Target, a DUF493 domain-containing protein: MEEKKINKKIEFTDIPEGTSTDIYANLKEKLESVEKFPGVYNFKFIITGGREKIDELRTILPYDEFIEQPSKTGKYVSITVKKQMQNADEVIAIYKSAGNISGIMTL

Starting minibinder, 74 residues: SLSRKARLRIGRLARKFGRENVGPKEGERYFNLLSKATPSEAFRFLKVIWQRHGRSPAADDLINEALNVIDEAQ

A model of the two together, with the target as the first chain:
Amino acid sequence: MEEKKINKKIEFTDIPEGTSTDIYANLKEKLESVEKFPGVYNFKFIITGGREKIDELRTILPYDEFIEQPSKTGKYVSITVKKQMQNADEVIAIYKSAGNISGIMTL
Amino acid sequence: SLSRKARLRIGRLARKFGRENVGPKEGERYFNLLSKATPSEAFRFLKVIWQRHGRSPAADDLINEALNVIDEAQ
Repeated sequence: MEEKKINKKIEFTDIPEGTSTDIYANLKEKLESVEKFPGVYNFKFIITGGREKIDELRTILPYDEFIEQPSKTGKYVSITVKKQMQNADEVIAIYKSAGNISGIMTL
Repeated sequence: SLSRKARLRIGRLARKFGRENVGPKEGERYFNLLSKATPSEAFRFLKVIWQRHGRSPAADDLINEALNVIDEAQ
């Protein structure tokens, strides 16, 4: 494994043992226990790779207001989206879609 | 990779955040985690902090300040 891609590979410890379905089942339980649905959920993303990656996220969230906070040189962009969500499954669907973007970290 | 100077700067930011928003024990815990972090660990720890405190403007400020430090460190 090439160590120059370690930032992208840090997710190896972010995924518990089990299937990806099992990972989202645990997330769903957590969301249902700590969040109030329906209600506003605060998504936060950190993007590397510039405007192309932000545009990819916009295809997933085309009508939502992005609060963008770039780092000093623009290498990293923090994106906050406050979105009315009906249930945890809708939140998880957005996490799944955003997770396909290389160079993104979902918080 | 993230320099020792950058890790200490991020650690001090996290300590201040923890002290001001949670308590001094959490501040020291955050300092210890972040000051010793590799770049990949730093992002993971920021994720944990956001998930725990992410609904506050102070947590958002911490994330943005840490990203600036990481950016400056190349």

The site spanned the target's strands, including Lys44, Ile46, Gln69 and Met105, and the loop residues around them, notably Ser71 to Tyr76 and the terminal Leu107. The binder met it mainly through helices 3 and 4 and the loop between them. All structures and outcomes here were computed, and none was measured.

The first design swapped binder Asn64, which lay against target Gln69 and hydrogen-bonded to target Ser78, for glutamine. Asn64Gln ranked higher and became the current lead. From helix 4, the longer amide hydrogen-bonded to the backbone of target Gln69 and Pro70 in a shifted pose, so its extra reach probably helped.

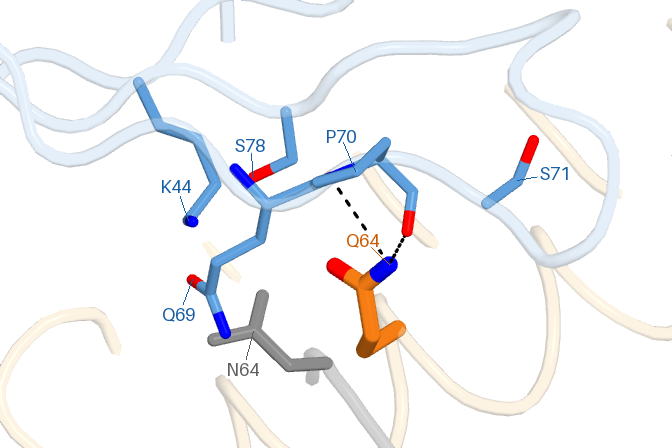
Asn64Gln near target Gln69, Pro70 and Ser78, with the old side chain gray, the new one orange and target residues blue. Here and below, any dashes link polar atoms that lie close in one sampled model; only those that persist from model to model count as bonds in the text.

Trp50Glu replaced a helix 3 ring that rested on target Asn42, Lys44 and Leu107. Predicted affinity decreased sharply. Glutamate kept only the Leu107 contact, the binder moved, and its Arg55 lost a salt bridge to target Glu35. A small charged group apparently could not replace the broad indole surface, even near a lysine.

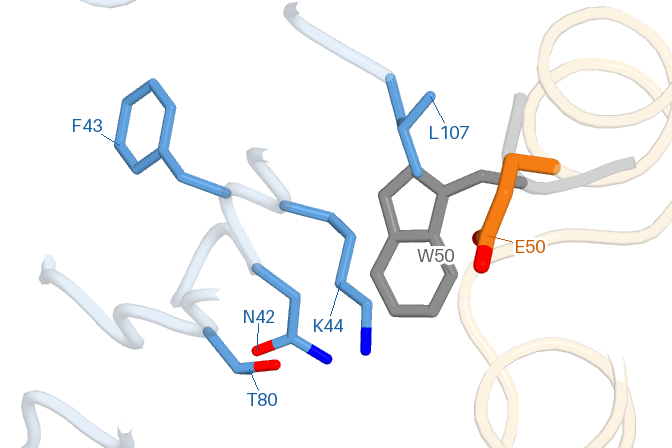
Trp50Glu with target Asn42, Lys44 and Leu107.

Asn68Gln lengthened a helix 4 amide that hydrogen-bonded to the backbone of target Lys72. The design ranked lower. Glutamine kept that bond and added packing, but the pose changed and binder Glu72 lost its salt bridge and packing with the same lysine, which may have outweighed the gain.

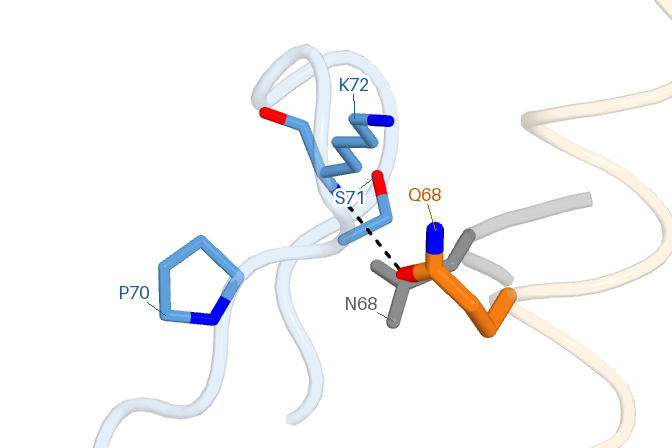
Asn68Gln beside target Pro70, Ser71 and Lys72.

Asp60Trp, also in helix 4, removed a salt bridge to target Lys44. It was predicted to boost binding and gave the new lead. The indole lay against target Lys44, Ser78 and Leu107 and hydrogen-bonded to target Gln69, while binder Arg55 moved from target Glu35 to the backbone of target Leu107. Wider packing likely more than repaid the lost charge pairs.

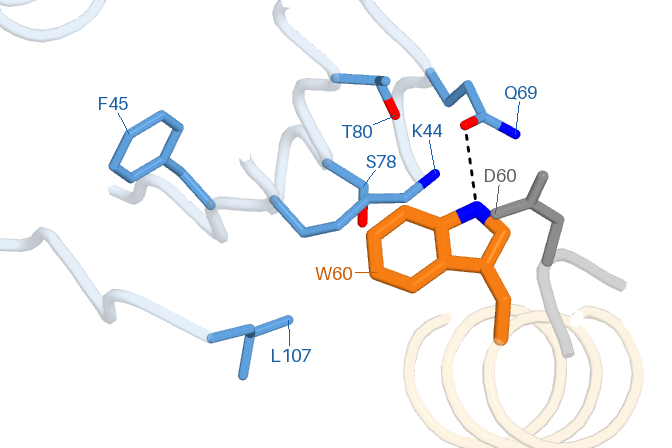
Asp60Trp among target Lys44, Gln69, Ser78 and Leu107.

Gln64Asn shortened the binder's glutamine again, which in this lead bonded to target Ser78. Predicted binding was essentially unchanged, and Gln64 stayed. Asparagine also reached Ser78 and touched target Gln69. The extra length seemed to matter only in poses where it reached the target backbone.

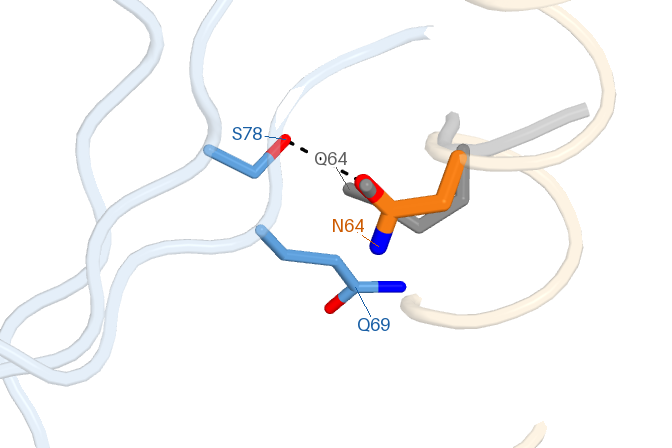
Gln64Asn with target Gln69 and Ser78.

Arg29Lys altered a helix 2 residue that hydrogen-bonded to the backbone of target Ile10. The swap was predicted to be tolerated but was not kept. Lysine found no lasting partner on the target, suggesting that this outlying bond contributed little.

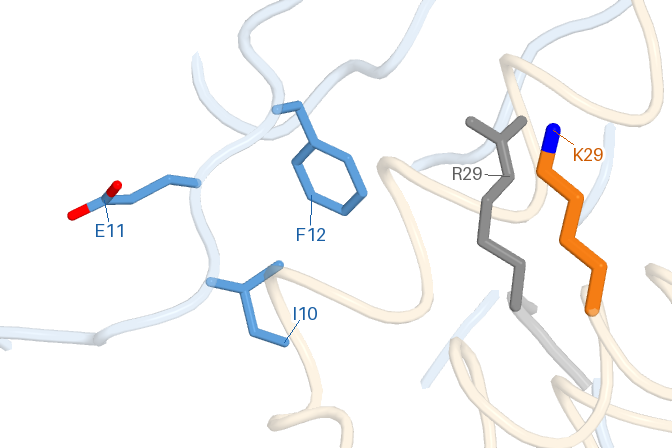
Arg29Lys near target Ile10, Glu11 and Phe12.

Leu46Glu changed a helix 3 leucine that had no persistent contact with the target. This design ranked far lower, and its placement on the target was too uncertain to read contacts from. A charge here might disrupt the hydrophobic packing that supports the binding helices.

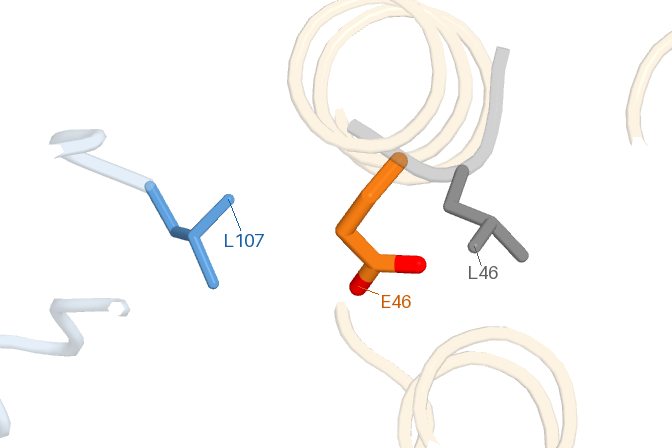
Leu46Glu near target Leu107, with the variant superimposed on the lead's pose.

The next design combined Phe43Ile, Phe45Tyr, Gln64Lys and Asp71Leu. In the current lead, Phe43 lay on target Tyr76 and Met105, Phe45 touched target Phe12, and Gln64 bonded to target Ser78. Binder Asp71 hydrogen-bonded to the target's Ser71 and Thr73 side chains and Lys72 and Thr73 backbone. Predicted binding was greatly reduced. In the altered pose, Ile43 kept only target Met105, Tyr45 added target Ile15, and Lys64 bonded to target Gln69 and Tyr76. Leu71 touched target Thr48, Lys75 and Tyr76 but made no hydrogen bonds. Losing the aspartate's network was a plausible cause, though no swap was isolated.

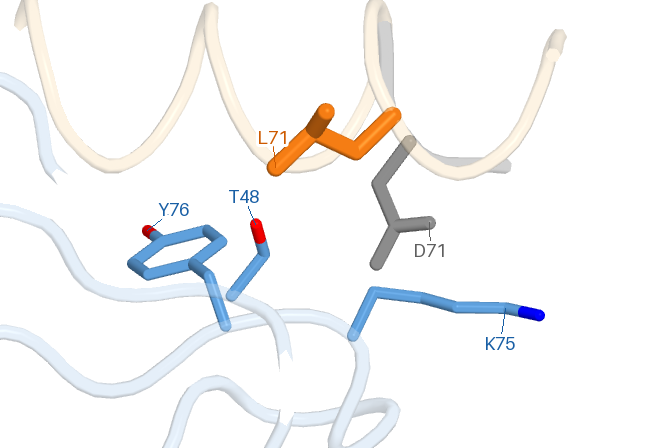
Asp71Leu with target Thr48, Lys75 and Tyr76, the old binder superimposed on the new pose.

Leu33Ile, Gly54Arg, Arg55Gly and Trp60Asp were also made together. Leu33 had touched target Phe12, Gly54 had no regular partner, and its loop neighbor Arg55 bonded to target Tyr41 and the backbone of target Asn42 and Leu107. Trp60 covered target Lys44, Ser78 and Leu107. Predicted affinity increased, and all four swaps passed into the lead. With the pose shifted, Arg54 took over the contacts of Arg55 and added a salt bridge to target Glu35 and a hydrogen bond to target Tyr95. Gly55 only grazed target Asn42, and Ile33 left the interface. Asp60 paired with target Lys44 again, and binder Gln64 regained its backbone bonds. A better-placed arginine may explain the gain, but the credit belonged to the group.

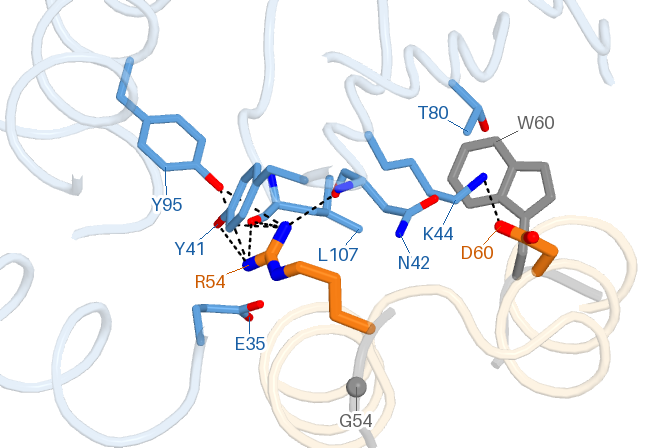
Gly54Arg and Trp60Asp with target Glu35, Tyr41, Lys44 and Tyr95, the old binder superimposed on the new pose.

Glu72Gly removed a helix 4 side chain that lay along target Lys72 and formed a salt bridge with it. The design ranked level with the lead, which was retained. Glycine made no replacement contact, so the charge pair was probably exposed to water and worth little by itself.

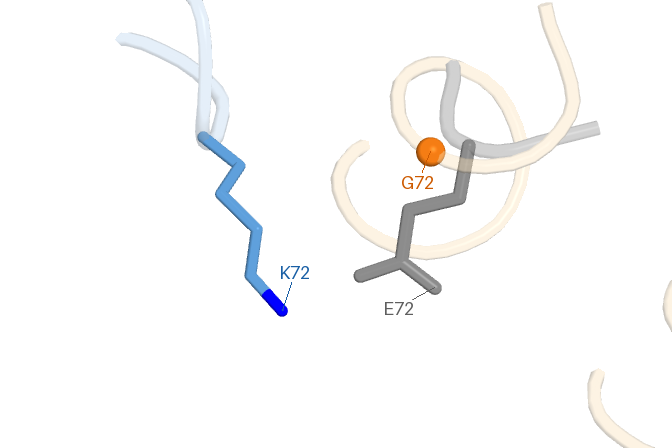
Glu72Gly beside target Lys72.

Gly55Leu added a side chain where the binder's loop just brushed target Asn42. It was predicted to be severely damaging. Leucine made hardly any contact either, the pose moved, and binder Arg54 stopped packing against Asn42. Arginine had occupied position 55 in earlier leads, so glycine's flexibility may matter specifically for seating Arg54.

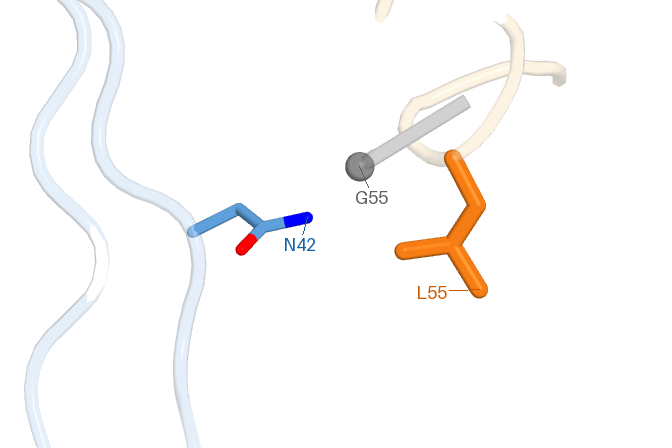
Gly55Leu next to target Asn42.

Arg44Ser trimmed a helix 3 residue that only skimmed target Glu11 and Met105. Predicted affinity held about steady, and the lead kept its arginine. Serine had no stable target contact, consistent with a marginal role for this position at the interface.

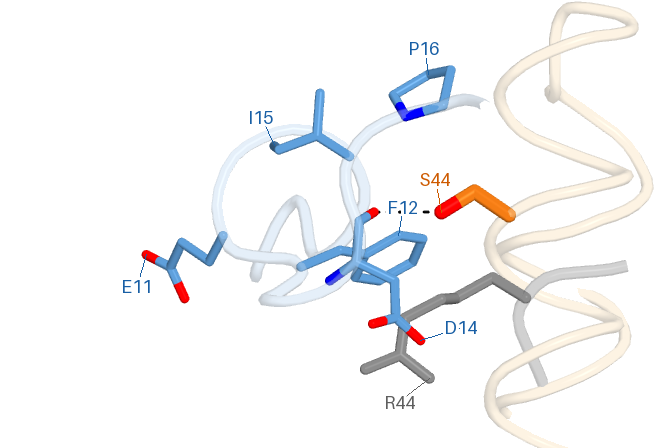
Arg44Ser near target Glu11, Phe12 and Asp14.

Arg44Met put a hydrophobic side chain at that same lightly engaged position. Predicted binding was reduced. Methionine likewise held no target contact, while hydrogen bonds from binder Lys47 to the target Thr106 backbone and from binder Arg54 to target Tyr95 disappeared. Since serine was tolerated, an indirect effect of methionine seemed likelier than a need for positive charge.

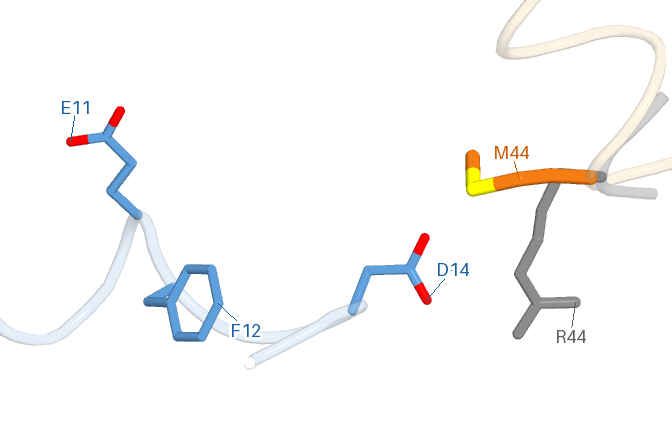
Arg44Met near target Glu11, Phe12 and Asp14.

Ser40Arg enlarged a helix 3 residue with no consistent target partner. The swap was predicted to diminish binding. Arginine found no partner either, and binder Lys47 and Arg54 again lost their bonds to target Thr106 and Tyr95. Local contacts did not explain why.

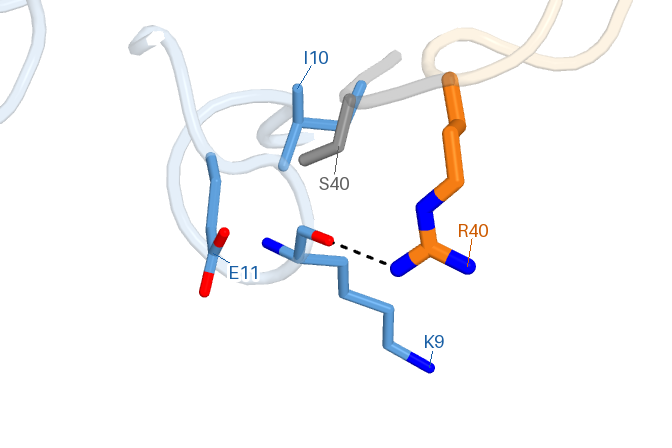
Ser40Arg with target Lys9, Ile10 and Glu11.

Glu41Thr changed the next binder residue, which also lacked a lasting target contact. The ranking hardly moved, and the swap was not carried forward. Threonine stayed off the interface too, which probably accounted for the indifference.

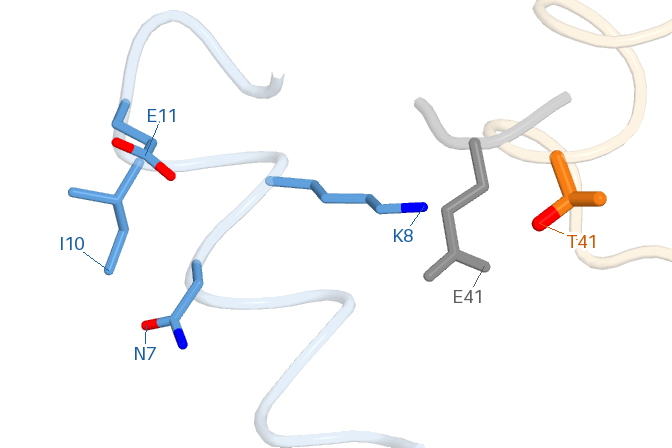
Glu41Thr with target Asn7, Lys8, Ile10 and Glu11.

Leu67Ala shortened a helix 4 side chain nestled against target Ile46 and Tyr76. Predicted affinity decreased steeply. Alanine no longer reached Ile46 and scarcely met target Ser71 and Tyr76, likely leaving a gap in the hydrophobic center of the interface.

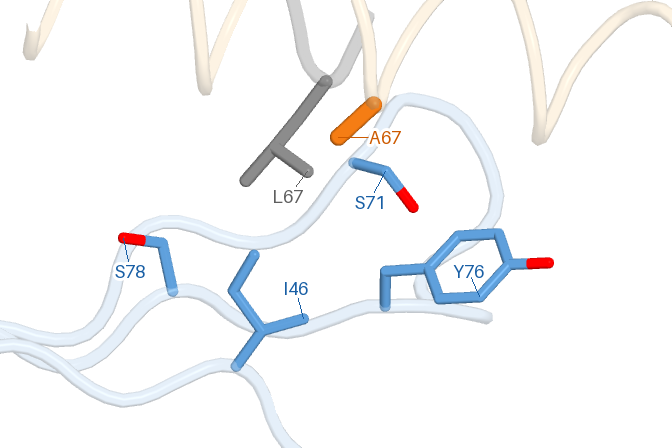
Leu67Ala among target Ile46, Ser71, Tyr76 and Ser78.

The best design overall carried Leu33Ile, Gly54Arg, Arg55Gly and Asn64Gln, with position 60 back at aspartate. It ranked far higher than the start, and its interface was predicted with confidence.

Final sequence: SLSRKARLRIGRLARKFGRENVGPKEGERYFNILSKATPSEAFRFLKVIWQRHRGSPAADDLIQEALNVIDEAQ

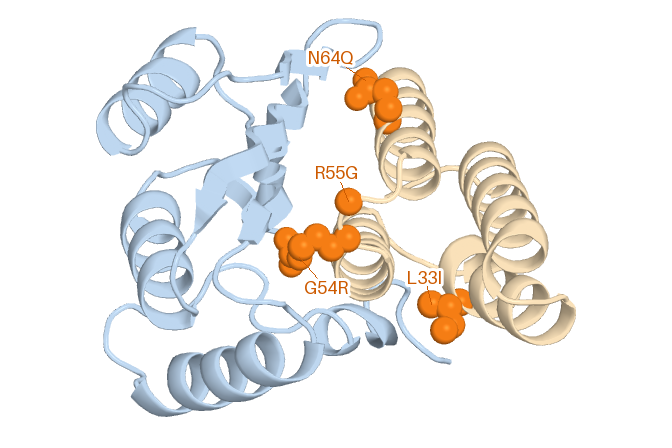
The final complex, with the target pale blue, the binder pale orange and side chains that differ from the start as orange spheres.

The predictions favored a binder with large hydrophobic side chains at the center: Leu67 and Phe43 over target Ile46 and Tyr76, and Trp50 on target Lys44 and Leu107. Around these they favored polar groups of the right reach. Arg54, followed by glycine, engaged target Glu35, Tyr41 and Tyr95; Gln64 reached the backbone of target Gln69 and Pro70; and Asn68 and Asp71 held the target loop around Lys72. The evidence for Phe43, Arg54 and Asp71 came only from contacts and combined swaps. Binder position 60 could meet target Lys44 by charge or by packing, with tryptophan preferred when compared alone and aspartate present in the best design.

Binder positions 29, 41 and 72 accepted the swaps tried, and 44 accepted serine. The predictions argued against shrinking Leu67, placing glutamate at 46 or 50, lengthening Asn68, and introducing leucine at 55, methionine at 44 or arginine at 40.